# A nanobody interface with a deazaflavin-dependent oxidoreductase

A surface that mixes aromatic and aliphatic side chains with exposed loop backbone poses a double problem: a binder has to cover the nonpolar groups without leaving buried polar ones unpaired. Here that surface belongs to a bacterial deazaflavin-dependent oxidoreductase of the nitroreductase family, and the binder is a nanobody (VHH). All structures and effects on binding are computed predictions, and none is measured.

Target sequence: MAAWDDEVIEEFRAGEGRVGGPFAGYDLLLLTTIGAKSGLPHTKPVMYRRDGDRLVIVASNAGAPRNPAWFHNLRAHPAVTVQVGVELFEADAEVIEPGPERDRLHAAMVAILPALAEYEHTAGRAVPVVALTRRPVGDAG

Starting nanobody: QVQLVESGGGLVQAGGSLRLSCAASGFTIIFDNTAWYRQAPGKEREWVAAILAETLEEKYADSVKGRFTISRDNAKNTVYLQMNSLKPEDTAVYYCYVDAEESYWGQGTQVTVSA

In silico complex, binder last:
């Protein structure tokens, strides 16, 4: 049997971004990062929220003390691939610096992920907030 | 070493209740997705209930909503499935599942619901 991530990714791609079972009803994107050590692509389904033209994700790792692997990967290689629904595109990842913008985005994420309000306390670390900005498609095609 | 051990299965009359337990050792389940699956004879395994680590929400298959409750006790590192209003079609081997860095399955516990 495939791991849950693999099953979710397969279902996501087959269902135009919709998934069933335990993940039904969540807004998910597929984030593909380049492994910081391996140089190989790694794809993970991640909850997100739209903020204007940006997609916002948080490195909560369910309150675990370590950041998720995809966070370390995108710090090393900020050019990532994102799939939302049927759209697959390249994006630039930006770790949002501490300050009012980080706080606003964090609060917006708490609105869809209430557990996030507790995770910085539980994890004993700041939970990084990451914005994904879609790269424009080239004119020449 | 990681282990998941189910208990609490058995024979029960329709309308009855059972509580399944799944004790985890070798890791802490609080940070991982946890679930119950079941497999009836001659059928494919199906998802029954889950607690999602990221959201802490309890999720249920339509066939068990309102009758089954998943929970966990972090201090005991244990996941539970309270099964009420049992029906003969709930007869199956029930498996505990944890979706950590690797997928971990328990050995299964038989639940048999007689008419």
């Amino acid at each position: 049997m495939a791991a849950w991530d693999d099953e979710v990714i397969e279902e996501f791609r087959a269902g135009e971004g919709r998934v069933g079972g335990p993940f039904a009803g969540y807004d998910l994107l597929l984030l593909t990062t380049i492994g910081a050590k391996s140089g190989l692509p790694h794809t993970k389904p991640v909850m997100y929220r739209r903020d204007g033209d940006r997609l916002v994700i948080v490195a909560s790792n369910a309150g675990a003390p370590r950041n998720p692997a995809w966070f370390h990967n995108l710090r090393a290689h900020p050019a990532v691939t994102v799939q939302v629904g049927v759209e697959l595109f390249e994006a630039d990842a930006e770790v949002i610096e501490p300050g009012p913008e980080r706080d606003r985005l964090h609060a917006a994420m708490v609105a869809i992920l209430p557990a996030l309000a507790e995770y910085e306390h539980t994890a004993g670390r700041a939970v990084p907030v990451v914005a994904l900005t879609r790269r424009p498609v080239g004119d020449a095609g | 070493q990681v282990q998941l051990v189910e208990s609490g299965g058995g024979l029960v009359q329709a309308g009855g209740s059972l509580r399944l337990s799944c004790a985890a050792s070798g890791f802490t389940i609080i940070f991982d997705n946890t679930a119950w699956y079941r497999q009836a004879p001659g059928k494919e395994r199906e998802w029954v209930a889950a607690i999602l680590a990221e959201t802490l929400e309890e999720k249920y298959a339509d066939s068990v909503k309102g009758r089954f409750t998943i929970s966990r006790d972090n201090a005991k590192n244990t996941v539970y499935l309270q099964m009420n209003s049992l029906k003969p079609e709930d007869t199956a081997v029930y498996y505990c599942y944890v979706d950590a860095e690797e997928s971990y399955w328990g050995q299964g516990t038989q639940v048999t619901v007689s008419a």

Numbering is sequential along each chain, without an antibody scheme. Target residues are labelled as such, and all others belong to the nanobody. Each mutant is made from, and compared with, the template, meaning the best design so far.

At the start, Asn33, Ala35, Tyr37, Leu52, Tyr97 and Asp99 surround target Trp4. CDR2 lies against target Pro22, Phe23, Tyr26, Met47, Leu113 and Ala115, while Phe31 in CDR1 meets the target loop from Gly63 to Pro65.

## CDR2 and its surroundings

Mutant 1 combines p.Leu52Phe, p.Glu54Asp and p.Asp99Ser, and ranks far lower than the template. Leu52 originally nestles among target Trp4, Pro22, Phe23 and Tyr26, Glu54 hydrogen-bonds to target Ser60 and the backbone of target Ala62, and Asp99 touches target Trp4. The mutant cannot be placed reliably, so its contacts are unknown. Phenylalanine may crowd the aromatic cluster, outweighing any relief from removing a negative charge near target Asp5.

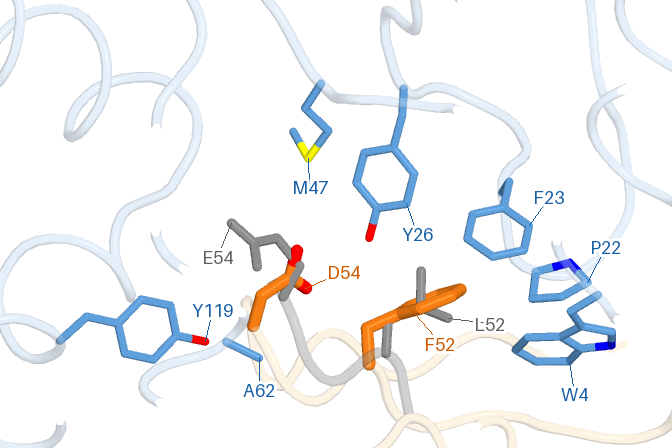
Mutations p.Glu54Asp and p.Leu52Phe, laid onto the template pose near target Trp4, Tyr26 and Tyr119, with old side chains gray, new ones orange and target residues blue. Here and below, any dashes link polar atoms that lie close in one sampled model; the description keeps to bonds found in a majority of the models.

Mutant 2, with p.Ala35Pro, p.Glu54Val and p.Thr55Val, is a far poorer predicted binder. In the template, Ala35 touches target Trp4, and Thr55 hydrogen-bonds to target Tyr26. Valine can supply neither this side-chain bond nor those of Glu54, and proline may distort the strand at position 35. No dependable complex emerges to distinguish these possibilities.

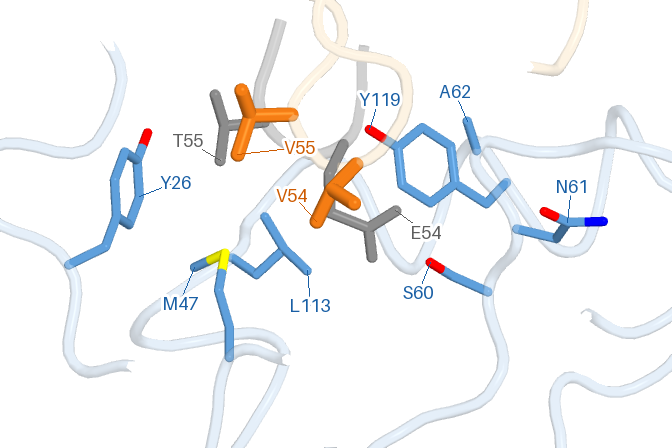
Mutations p.Glu54Val and p.Thr55Val near target Tyr26, Met47, Ser60 and Leu113.

Mutant 3 carries p.Phe31Leu, p.Glu54Leu and p.Thr55Val, and is predicted to bind more tightly. Leu54 gives up the glutamate's hydrogen bonds, lies against target Leu113, Ala115 and Tyr119, and forms a backbone hydrogen bond with target Ala115. Val55 stays against target Tyr26 and Met47, while Leu31 trades target Ala64 and Pro65 for target Tyr119 and Thr122. Nonpolar side chains plausibly suit this largely hydrophobic patch, although no mutation is isolated. Val55 also appears in mutant 2, which points to the other mutations as the trouble there. Mutant 3 becomes the template.

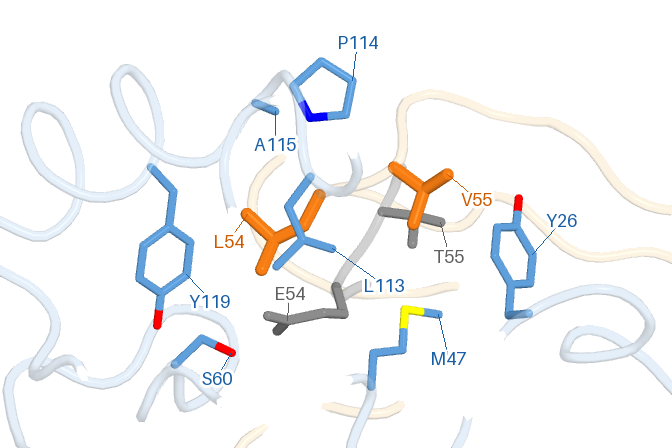
Mutations p.Glu54Leu and p.Thr55Val beside target Tyr26, Leu113, Ala115 and Tyr119.

## Polar contacts and the flanking loops

In mutant 4, p.Ala35Met, p.Glu57Ile and p.Glu101Tyr give a much lower predicted affinity. The template's Ala35 grazes target Trp4, Glu57 hydrogen-bonds to target Tyr26, and Glu101 both hydrogen-bonds to target Asn61 and forms a salt bridge with target Arg66. The mutant has no trustworthy placement, but losing both carboxylates is a plausible cost.

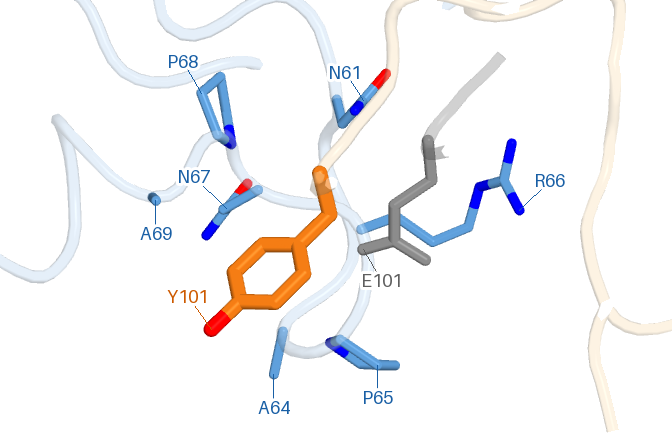
Mutation p.Glu101Tyr beside target Asn61, Ala64 and Arg66.

Mutant 5 pairs p.Leu52Ala with p.Glu101Arg and ranks far lower. Its binding mode is unresolved. Alanine is probably too short to replace Leu52 against target Pro22, Phe23 and Tyr26, and arginine puts a positive charge where glutamate pairs with target Arg66. Either could account for the decline.

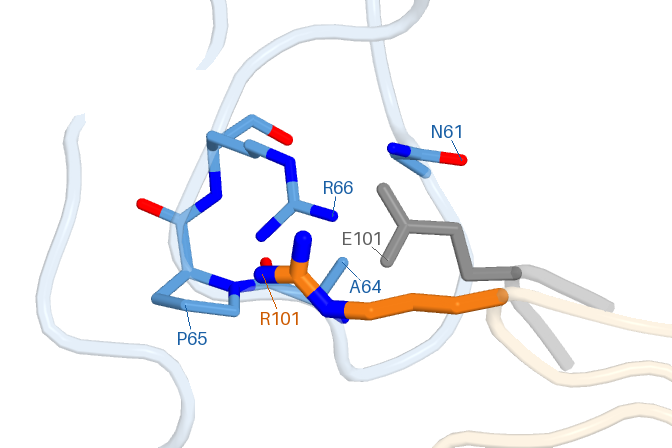
Mutation p.Glu101Arg, laid onto the template pose near target Asn61 and Arg66.

Mutant 6 introduces p.Leu31Tyr and p.Asp32His, which are predicted to weaken binding greatly. Tyr31 leaves target Tyr119 and Thr122 to lie along target Gly63, Ala64 and Pro65. His32 makes no lasting contact, whereas Asp32 hydrogen-bonds to the backbone of target Gly63. The nanobody also shifts, and Leu54 loses its backbone bond to target Ala115, suggesting that changes in CDR1 can unsettle CDR2.

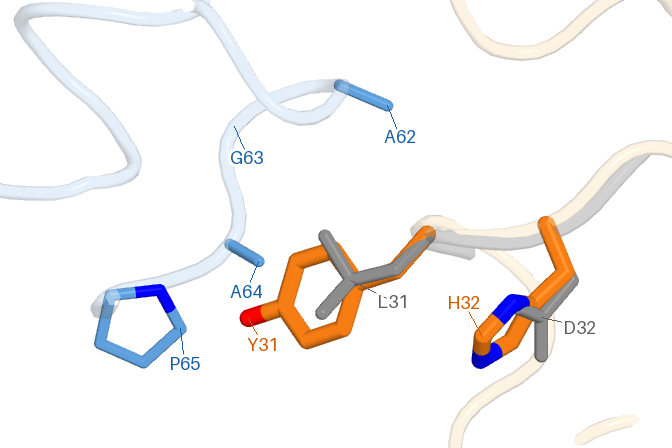
Mutations p.Leu31Tyr and p.Asp32His near target Ala62 to Pro65, with the template laid onto the mutant pose.

With p.Asn33Thr, p.Val55Pro and p.Leu56Trp, mutant 7 is a much poorer predicted binder. In the template, Asn33 contacts target Trp4, Val55 meets target Tyr26 and Met47, and Leu56 rests on target Pro114 and Ala115. Proline beside a bulky tryptophan may reshape CDR2, though no reliable arrangement of the complex is available to confirm this.

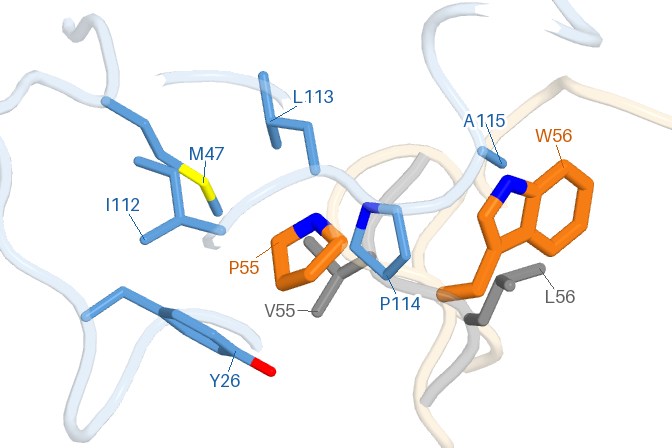
Mutations p.Val55Pro and p.Leu56Trp, laid onto the template pose near target Tyr26, Met47 and Pro114.

Mutant 8, bearing p.Ala35Trp and p.Lys59Gln, is predicted to bind far more weakly. It finds no well-defined position on the target. Tryptophan may be too large for the space between Ala35 and target Trp4. Glutamine may also lack the reach of Lys59, which lies along target Pro22 and hydrogen-bonds to the backbone of target Ala24.

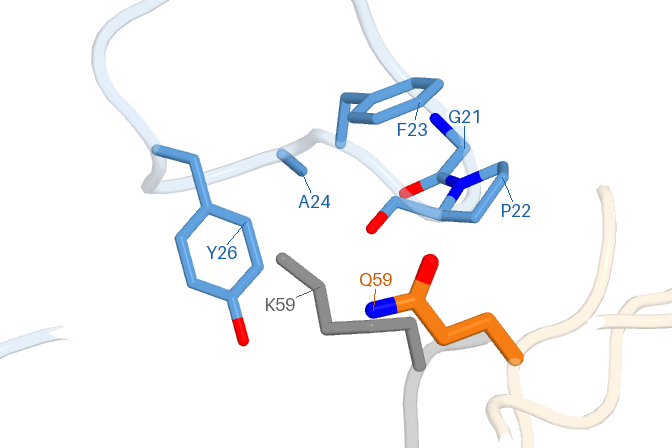
Mutation p.Lys59Gln beside target Pro22, Phe23 and Ala24.

Mutant 9 joins the reversion p.Leu31Phe to p.Ala100Gly and ranks much lower. The template's Leu31 touches target Gly63, Tyr119 and Thr122, while Ala100 only brushes target Ala62. The mutant's placement is uncertain, and the contacts do not explain so large a drop. Glycine might make CDR3 too flexible.

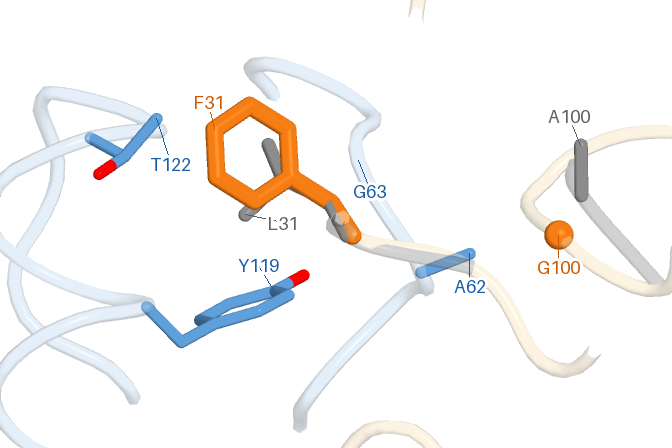
Mutations p.Leu31Phe and p.Ala100Gly, laid onto the template pose near target Ala62, Gly63, Tyr119 and Thr122.

## The face around target Trp4

For mutant 10, with p.Leu56Gln, p.Tyr97Asn and p.Asp99Asn, predicted affinity is lower. Tyr97 lies against target Trp4 and hydrogen-bonds to its backbone, but Asn97 scarcely reaches it. Gln56 keeps contact with target Ala115 and loses target Pro114. Asn99 gains a hydrogen bond to target Asp5, which apparently does not make up for these losses.

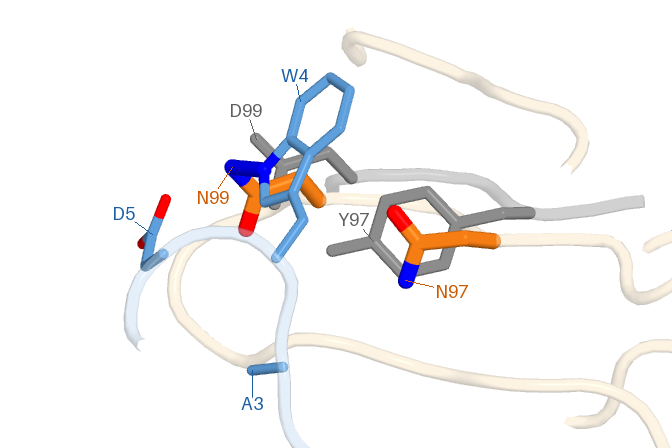
Mutations p.Asp99Asn and p.Tyr97Asn beside target Ala3, Trp4 and Asp5.

Mutant 11 contains p.Tyr97Ser and p.Glu101Tyr, and is a far poorer predicted binder. Ser97 retains only a glancing contact with target Trp4. Tyr101 rests against target Arg66, but the salt bridge and the hydrogen bond to target Asn61 are gone. Giving up anchors in separate parts of the site may explain the size of the fall.

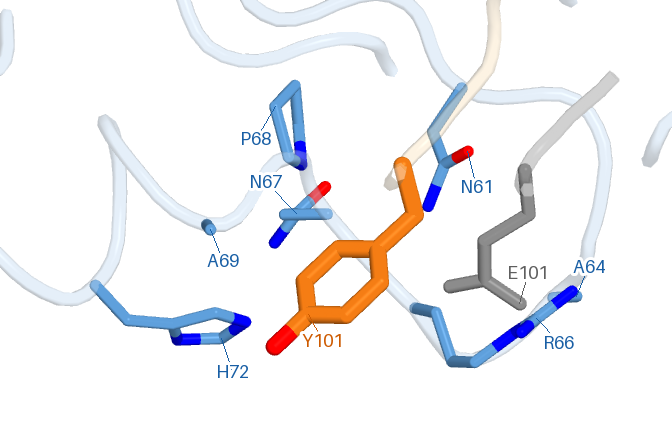
Mutation p.Glu101Tyr near target Asn61, Arg66 and Ala69.

Mutant 12 brings together p.Asp32Tyr, p.Ala35Tyr and p.Tyr97Trp, and ranks lower. Tyr35 reaches target Trp4, Pro22 and Phe23, so a large ring can be accommodated here. Tyr32 touches target Ala64 and Trp97 touches target Trp4, but neither keeps its predecessor's hydrogen bond to the target backbone. Asn33 also parts from target Trp4, and Leu31 from target Tyr119. The added aromatic surface seems to displace more than it contributes.

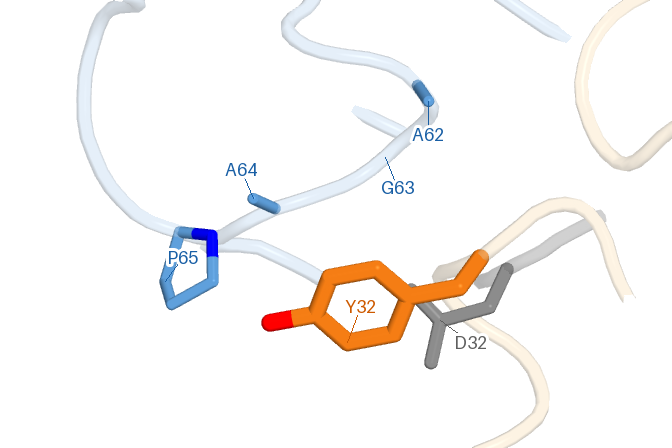
Mutation p.Asp32Tyr beside the target loop from Ala62 to Pro65.

## CDR1, CDR2 and the rim

In mutant 13, p.Asp32Pro and p.Leu52Ile are predicted to strengthen binding. Ile52 keeps the leucine's contacts with target Pro22, Phe23 and Tyr26 and adds target Trp4. Pro32 gives up the hydrogen bond to target Gly63 and merely skims target Ala62. However, Ile30 now meets target Pro65 and Tyr119, and Lys59 gains a hydrogen bond to the backbone of target Pro22. Proline may hold CDR1 in a useful shape, and isoleucine's branching may suit the aromatic cluster, but their contributions cannot be separated. This mutant becomes the template.

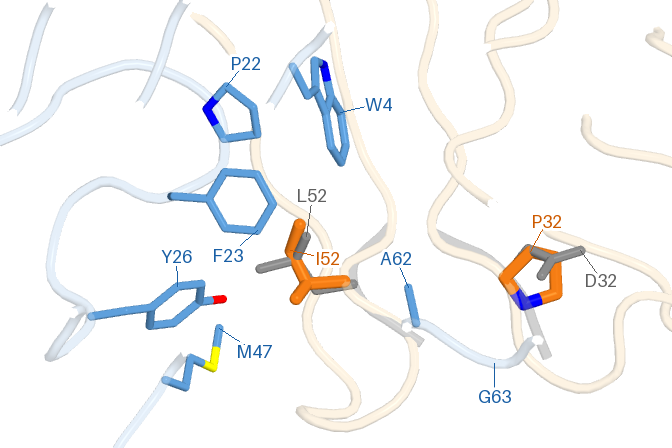
Mutations p.Leu52Ile and p.Asp32Pro with target Trp4, Phe23, Tyr26 and Ala62.

Mutant 14, with p.Leu31Phe, p.Thr34Val and p.Leu56Ile, ranks about the same, and the template stays. Leu31 touches target Tyr119 and shares a backbone bond with target Gly63. Phe31 spreads over both and over target Glu118 and Thr122, while Ile30 loses target Pro65 and Tyr119, so gains and losses may cancel. Val34 drops a faint contact with target Trp4, and Ile56 preserves the leucine's contacts. The contrast with mutant 9 suggests that the effect of Phe31 depends on the residues that accompany it.

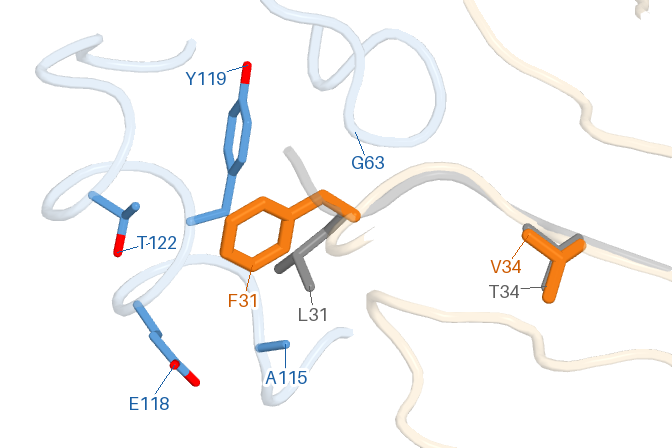
Mutations p.Leu31Phe and p.Thr34Val with target Gly63, Glu118, Tyr119 and Thr122.

Mutant 15 couples p.Leu56Val with p.Ser103Asp and is predicted to bind more weakly. The shorter Val56 keeps target Ala115 but no longer reaches target Pro114. Asp103 settles against target Ala3, which serine only grazes. Elsewhere, Ile30 loses target Pro65 and Tyr119, and Tyr97 loses its hydrogen bond to target Trp4, so the cost may be spread across the interface.

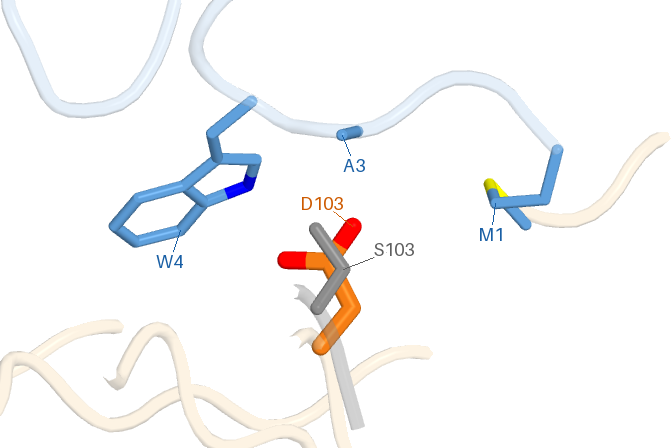
Mutation p.Ser103Asp beside target Met1, Ala3 and Trp4.

## The interface as a whole

The best design overall is mutant 13, which carries p.Phe31Leu, p.Asp32Pro, p.Leu52Ile, p.Glu54Leu and p.Thr55Val. It ranks far higher than the starting nanobody, although its interface is predicted with only moderate confidence.

Final nanobody: QVQLVESGGGLVQAGGSLRLSCAASGFTIILPNTAWYRQAPGKEREWVAAIIALVLEEKYADSVKGRFTISRDNAKNTVYLQMNSLKPEDTAVYYCYVDAEESYWGQGTQVTVSA

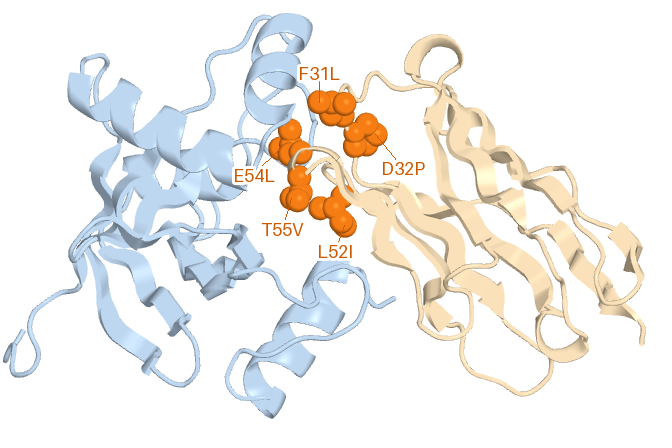
The final complex, with the target pale blue, the nanobody pale orange and side chains that differ from the start as orange spheres.

The predictions favor medium-sized aliphatic side chains in CDR2: Ile52 among target Trp4, Pro22, Phe23 and Tyr26, Leu54 against target Leu113, Ala115 and Tyr119, and Val55 beside target Tyr26 and Met47. Leucine or isoleucine at position 56 reaches target Pro114. In CDR1, Pro32 accompanies a conformation in which Ile30 and Leu31 cover target Tyr119 and form backbone hydrogen bonds with target Gly63.

Around this nonpolar core, the predictions favor retaining Tyr37 and Tyr97 as hydrogen-bonding partners of target Trp4, Glu57 for target Tyr26, Lys59 for the backbone of target Pro22 and Ala24, and an acidic residue at position 101 opposite target Arg66. They disfavor combinations that replace Ala35, Tyr97 or Glu101, put alanine or phenylalanine at position 52, or add aromatic bulk at the expense of existing contacts. Because every mutant changes more than one residue, each of these preferences is an inference from combinations.